The target is a plasmid stabilization system protein from Oscillospiraceae.

Target sequence: MDYRIRYLPVSRQNLDDILKYFSGFYPGTLLRFVMDQRQCIDNLRTQPLMYSVYADFPVYRHIPVGDYIVFYVVNESNRTVEIHRILNGKQNVQSILDKDIV

Starting minibinder sequence: MSEAEKLLEELDIEMDEIPYEELQDKILTKALVFLENFKKYKGKPETEEIRNEAEKKFRKIMAEKNKKTEKKKEEVRKRMKEAKKKYKKEQ

In silico complex, binder last:
């Protein structure tokens, strides 16, 4: 019924880096990010297709959370939402995602 | 050991998958503790609003965990009573 949610190791690292970045400057911003990303990703348990396909890399769907973008893939074979990357929208997202595919 | 593997260990997370809900609960808890330790932001209106929202969610999470724990304790008690009855019958 519900989908499982799984962070891939690299996306777990992305999350850790973001949390460390916010913890140095913006304590209230850290907590807002934590709350917002959780709420958005929790929705995927029952609505894995609610967010749009990322046009440049359509294997991914994407969620804007503040200045960051969560990239995920729905794996229907095991009913799992795989969180692949969490990137700042100002980064070279295309270059990073190209490496993941190759 | 890669830098990513070191960071996961530093956050008390093994290379094996950690359940999503456990990860998110740990992150929320650490963020709340971090904010409480940062005195210069204590009492600012926007900070207090998000802190109150996050604490409300944390309390709901803890209440649900307590409810599950009490249900499991009652189930264990029932199993122990049944096993004790079986043992007495077999004597």
């Amino acid at each position: 019924m519900d989908y499982r949610i799984r962070y891939l190791p690299v996306s777990r690292q992305n999350l850790d880096d973001i949390l460390k970045y916010f913890s140095g400057f913006y304590p209230g911003t850290l907590l807002r990010f934590v709350m917002d990303q959780r709420q958005c990703i929790d929705n995927l348990r029952t609505q894995p297709l609610m967010y749009s396909v990322y046009a440049d890399f359509p294997v991914y769907r994407h969620i804007p959370v503040g200045d960051y973008i969560v990239f995920y893939v729905v794996n229907e074979s095991n009913r799992t939402v795989e969180i692949h990357r969490i990137l700042n929208g100002k980064q070279n997202v295309q270059s990073i995602l190209d490496k993941d595919i190759v | 050991m890669s830098e990513a593997e070191k960071l996961l260990e530093e956050l008390d997370i093994e290379m094996d998958e950690i359940p999503y809900e456990e990860l998110q609960d740990k992150i929320l808890t650490k963020a709340l503790v971090f904010l409480e330790n940062f005195k210069k932001y204590k009492g600012k209106p926007e900070t207090e609003e998000i802190r109150n929202e996050a604490e409300k969610k944390f309390r709901k999470i803890m209440a649900e965990k307590n409810k599950k724990t009490e249900k499991k304790k009652e189930e264990v008690r029932k199993r122990m009573k049944e096993a004790k009855k079986k043992y007495k019958k077999e004597q």

All structures and binding effects described here were computed rather than measured.

The first variant changed F to Y at position 34, a mutation predicted to weaken the interaction with the target. The phenylalanine, on the binder's first helix, had rested against target S23, P27 and L30. With tyrosine, the complex could not be modelled reliably. The added hydroxyl may have been hard to accommodate in this largely nonpolar patch, and the starting design remained the incumbent.

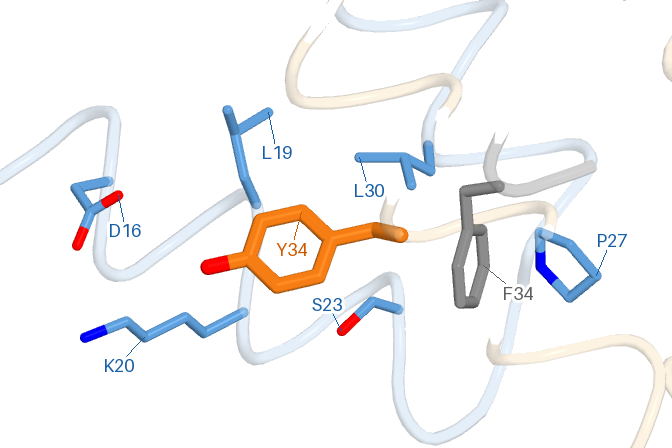
F to Y at position 34 near target S23, P27 and L30, with the old side chain in gray, the new one in orange and target residues in blue. Dashes in these pictures mark polar contacts in a single prediction; the text goes by what most predictions agree on, which may be fewer bonds.

With E to D at position 21, predicted binding held. The shorter acid kept the salt bridge to target R45, although it also lay near the like charge of target D42. Either acid appeared able to serve the arginine, and the incumbent kept its glutamate.

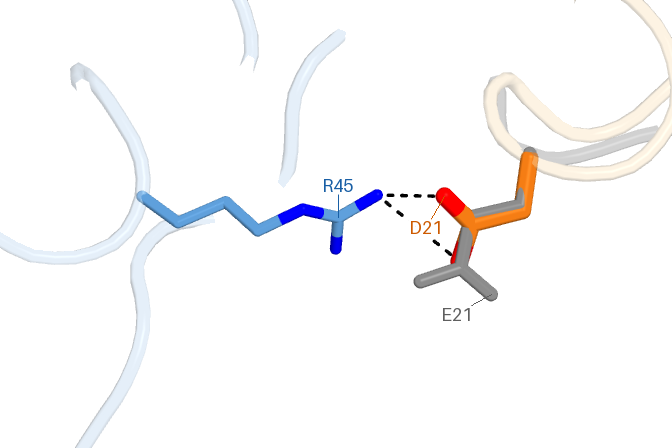
E to D at position 21, with target R45.

The pairing of E to M at position 10 with E to D at position 17 was computed to be neutral for binding. Position 10 made no lasting contact in either form. Binder E17 had lain against target R6 in a salt bridge, whereas aspartate only grazed target R12. That bridge seemed dispensable here, and neither mutation was kept.

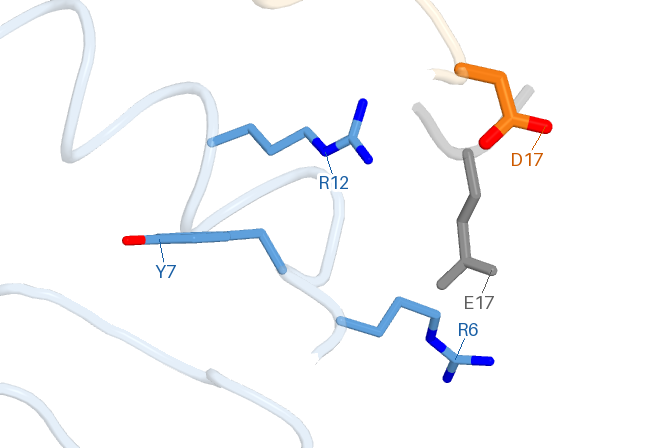
E to D at position 17, with target R6, Y7 and R12.

Together, I to K at position 13 and E to L at position 46 were predicted to strengthen the interaction greatly. Neither original residue had engaged the target steadily. Now binder L46, in a loop, settled against target F25, a suitable partner for a nonpolar side chain, while binder K13 brushed target M1 and R4. The binder also shifted: its D12 and D16 formed salt bridges with target R4, while its D25 lost one with target R38. Neither mutation could be credited alone, and both entered the new incumbent.

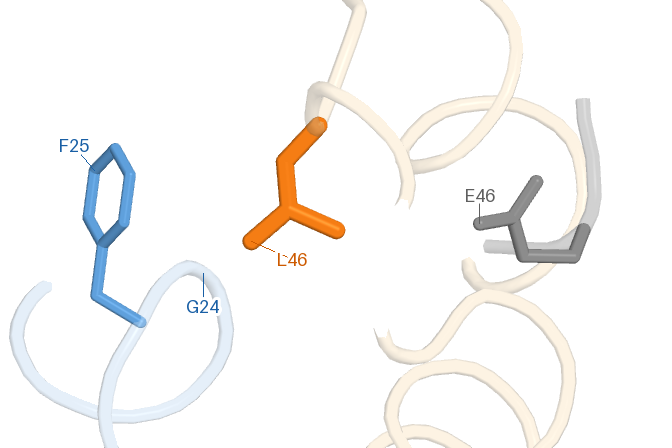
E to L at position 46, with target G24 and F25 and the old binder superimposed on the new pose.

Predicted binding improved with F to M at position 38. Phenylalanine had contacted target P27, and methionine reached target F25 as well. Nearby, binder K30 gained contact with target S23, and binder F34 with target G24 and P27. The flexible chain plausibly let this part of the first helix sit more snugly against the target. The mutation was carried forward.

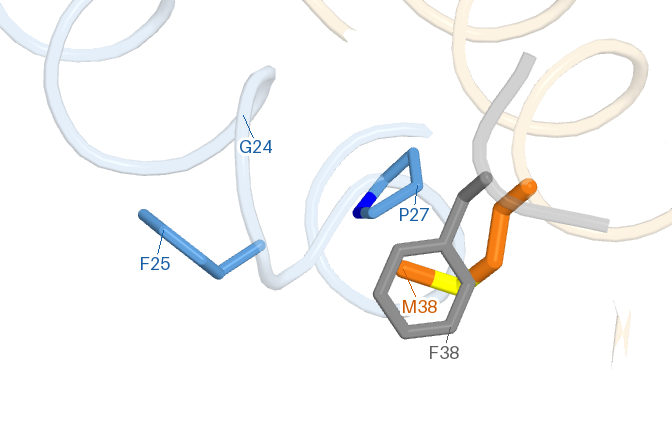
F to M at position 38, with target G24, F25 and P27.

Combining E to D at position 17 with Y to L at position 20 amounted to a severe downgrade in modelled binding. In the incumbent, E17 now paired with target R45, while binder Y20 lay on target I5 and Y7 and hydrogen-bonded to target D42. The variant had no dependable placement. Leucine lacks both the ring and the hydroxyl, which made it the likelier cause, but the aspartate had been tolerated only before the binder shifted and could not be cleared.

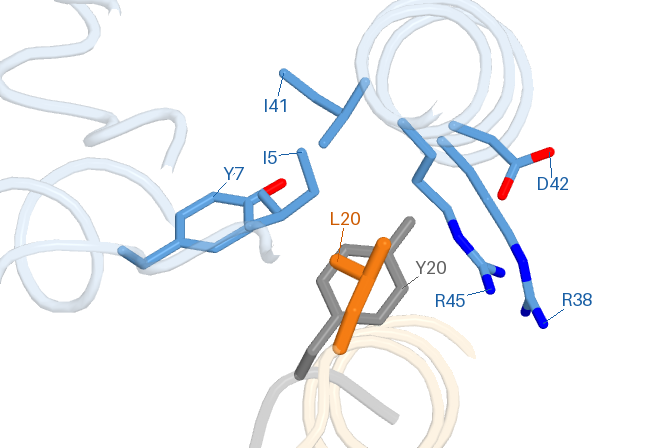
Y to L at position 20, with target I5, Y7, I41, D42 and R45.

The mutation of K to I at position 30 was predicted to weaken the interaction sharply. The lysine had stretched along target L19 and S23, a reminder that its hydrocarbon stem can provide packing. No trustworthy complex emerged for isoleucine, so a poor fit of its stiff, β-branched shape remained a conjecture. The incumbent stood.

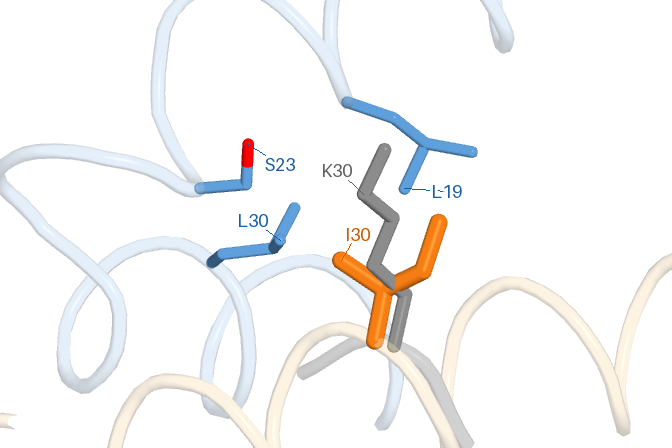
K to I at position 30, with target L19, S23 and L30.

With D to G at position 16 and L to I at position 32, computed binding worsened greatly. Binder D16 had formed salt bridges with target R4 and R6, and binder L32 had touched target L31. Neither replacement kept a steady contact, and the binder moved, breaking the bridges from its E17 to target R45 and from its K26 to target D16. Lost charge, a helix loosened by glycine and lost nonpolar packing could each have contributed.

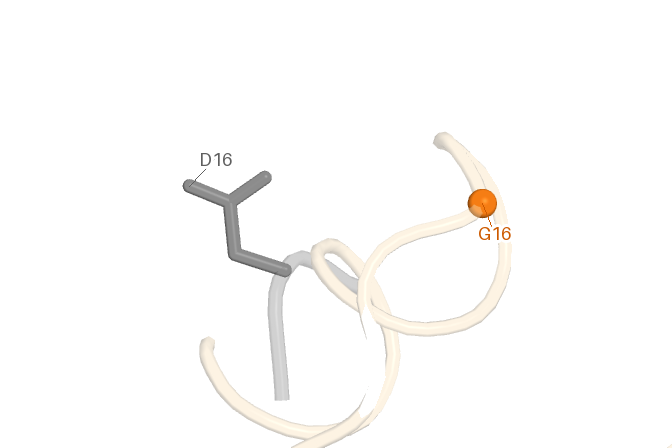
D to G at position 16, with the old binder superimposed on the new pose and no target residue near enough to draw.

Changing A to K at position 63 was a large downgrade in predicted binding. This site on the second helix had no persistent target contact before or after. Elsewhere, binder D12 lost its bridge to target R4, binder D16 stopped packing against that arginine, and binder K30 parted from target S23. The contacts did not reveal how the mutation acted at a distance, and alanine stayed.

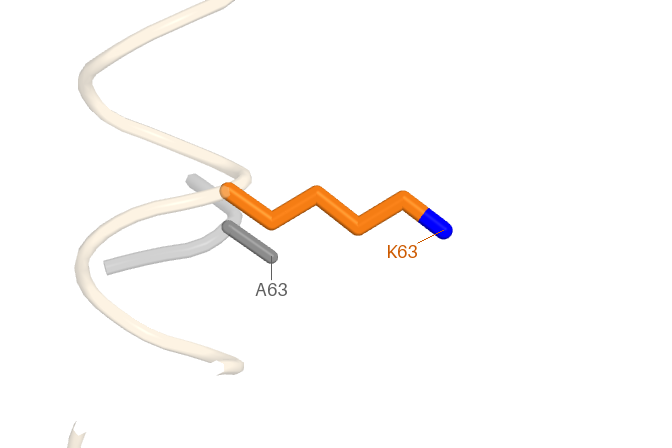
A to K at position 63, with no target residue near enough to draw.

A variant with L to F at position 46 was expected to interact much more weakly with the target. Leucine had nestled against target F25, but phenylalanine merely skimmed target S23. The bridges from binder D16 to target R6 and from binder K26 to target D16 also disappeared. Hydrophobicity alone was evidently insufficient, and the larger ring may not have fitted where leucine did.

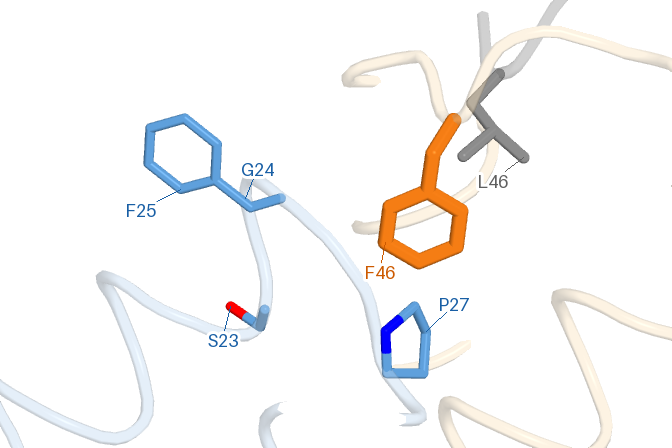
L to F at position 46, with target S23, G24, F25 and P27.

Modelled binding worsened steeply with D to G at position 12. The aspartate's salt bridge to target R4 vanished, and binder D16, a helical turn away, lost its hold on target R4 and R6. A new bridge from binder E21 to target R45 did not compensate. Glycine removed a charge and probably made the helix less stable, which could explain why the damage spread.

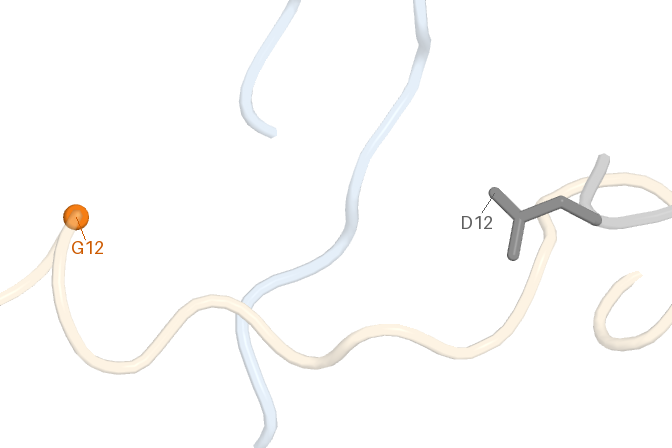
D to G at position 12, with the old binder superimposed on the new pose and no target residue near enough to draw.

The change of P to K at position 19 counted as an upgrade to predicted binding. Both residues made only glancing contact with target R12, so the benefit was probably indirect. Proline lacks the backbone hydrogen-bond donor that a helix uses, and replacing it may have relaxed the first helix. Binder D12 gained a bridge to target R6, and binder K13 packed against target R4 as binder D16 ceased to. This variant became the incumbent.

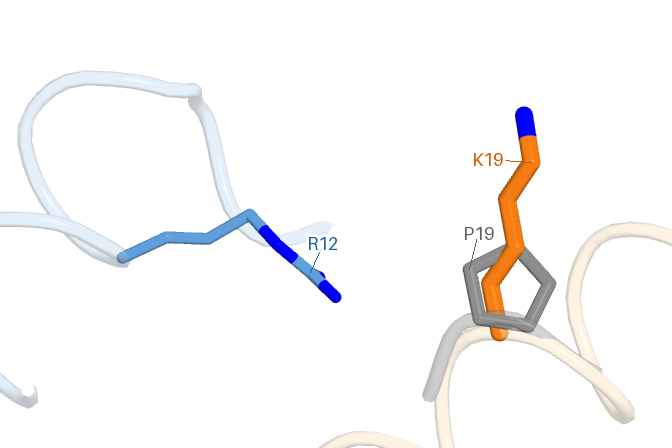
P to K at position 19, with target R12.

Mutating D to Q at position 16 left the predicted interaction essentially alone. The aspartate's bridges to target R4 and R6 gave way to faint contact with target R4, I5 and R6, and binder D12 also lost its bridge to target R6. A charge at position 16 thus seemed optional in this background, although the incumbent retained it.

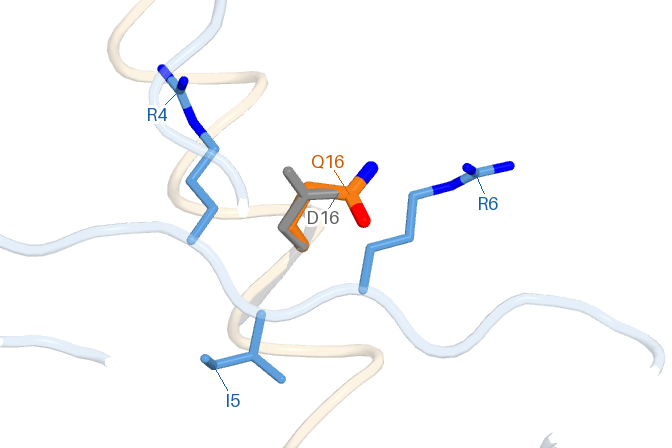
D to Q at position 16, with target R4, I5 and R6.

With K to N at position 30 and L to H at position 46, computed binding held. Asparagine kept contact with target L19 but not S23. Histidine stayed against target F25, as phenylalanine had not, and added a hydrogen bond to the backbone of target G24. Each polar residue may have been tolerated, or a gain may have offset a loss. Neither was adopted.

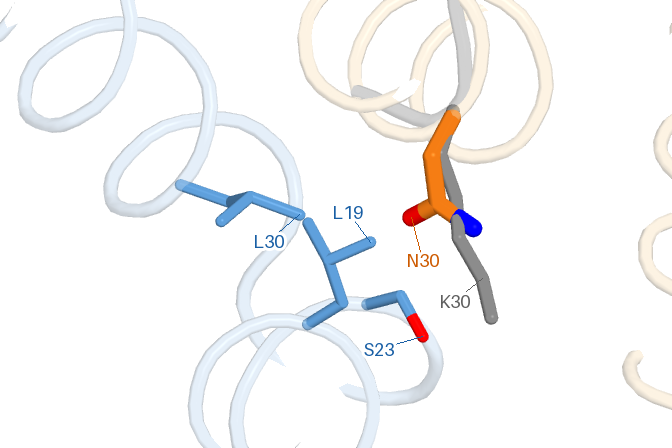
K to N at position 30, with target L19, S23 and L30.

The mutation of Q to S at position 24 proved a major downgrade in modelled binding. Glutamine had hydrogen-bonded to target Y7 and Q37 while leaning on target R38. Serine preserved only the contact with the arginine, presumably being too short to reach the other partners. Farther away, binder F34 lost contact with target G24 and P27, and binder R51 with target F25. Glutamine stayed.

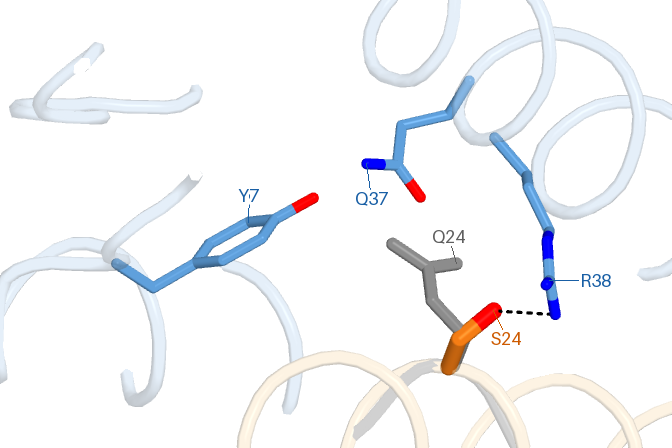
Q to S at position 24, with target Y7, Q37 and R38.

Changing L to V at position 23 was predicted to leave the interaction much as it was. Valine still met target Y7 and R12 but no longer reached target L15, and binder Y20 lost contact with target I41. Binder D16 regained its packing against target R4. The site appeared to accept a smaller nonpolar residue without benefit, so leucine remained.

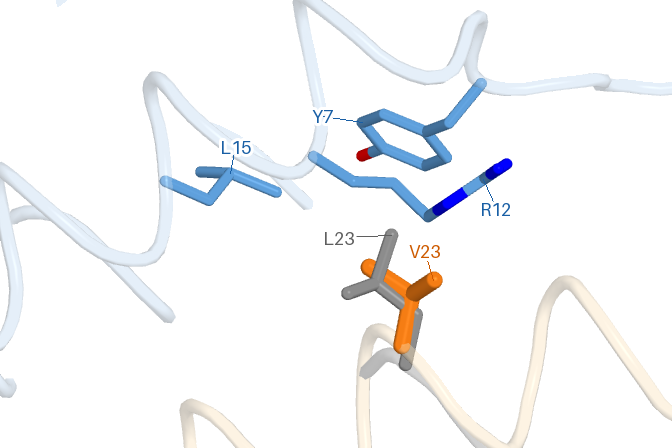
L to V at position 23, with target Y7, R12 and L15.

Expected binding held with L to Y at position 28. Leucine had sat against target V34, whereas tyrosine lay on target L31 and M35. One nonpolar contact was apparently traded for another of similar worth, and the incumbent was unchanged.

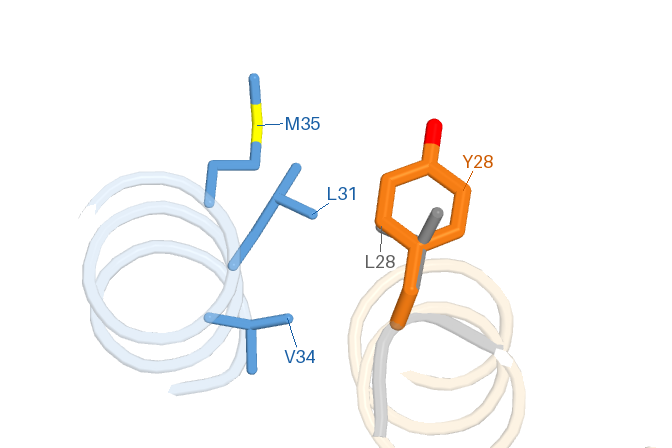
L to Y at position 28, with target L31, V34 and M35.

The best design overall carried I to K at position 13, P to K at position 19, F to M at position 38 and E to L at position 46. Its interface was modelled with confidence, and it was predicted to bind far better than the starting design.

Final sequence: MSEAEKLLEELDKEMDEIKYEELQDKILTKALVFLENMKKYKGKPLTEEIRNEAEKKFRKIMAEKNKKTEKKKEEVRKRMKEAKKKYKKEQ

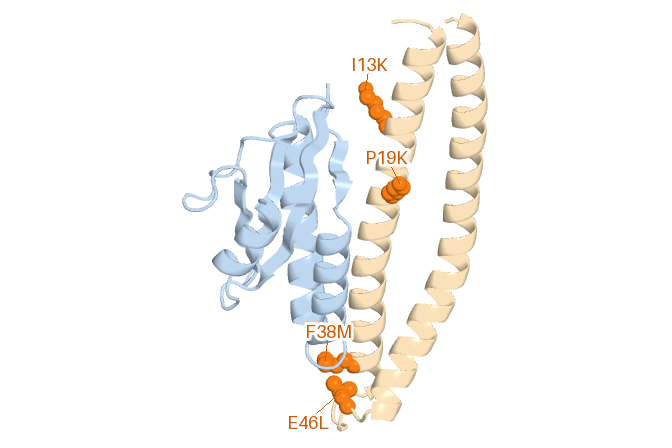
The whole final complex, with the target in pale blue, the binder in pale orange and the side chains that differ from the start as orange spheres.

Against this target, the predictions favored a long helix whose chemistry changed along its length. At one end, acids at binder positions 12 and 16 met target R4 and R6, though glutamine could stand in at 16. In the middle, the preferred residues combined reach with hydrogen bonding: binder Y20 for target I5, Y7 and D42, and binder Q24 for target Y7 and Q37. Nonpolar residues at binder positions 23, 27, 28, 31 and 32 covered the target's helical face, with some latitude at 23 and 28. At the far end, binder F34, a flexible M38 and the loop residue L46 gathered around the target's stretch from S23 to P27.

The predictions also favored lysine over proline within the helix at binder position 19. They argued against glycine at 12, serine at 24, isoleucine at 30, tyrosine at 34, phenylalanine at 46 and, despite its lack of target contact, lysine at 63. Leucine at 20, glycine at 16 and isoleucine at 32 were also suspect, though each was tested only alongside another mutation.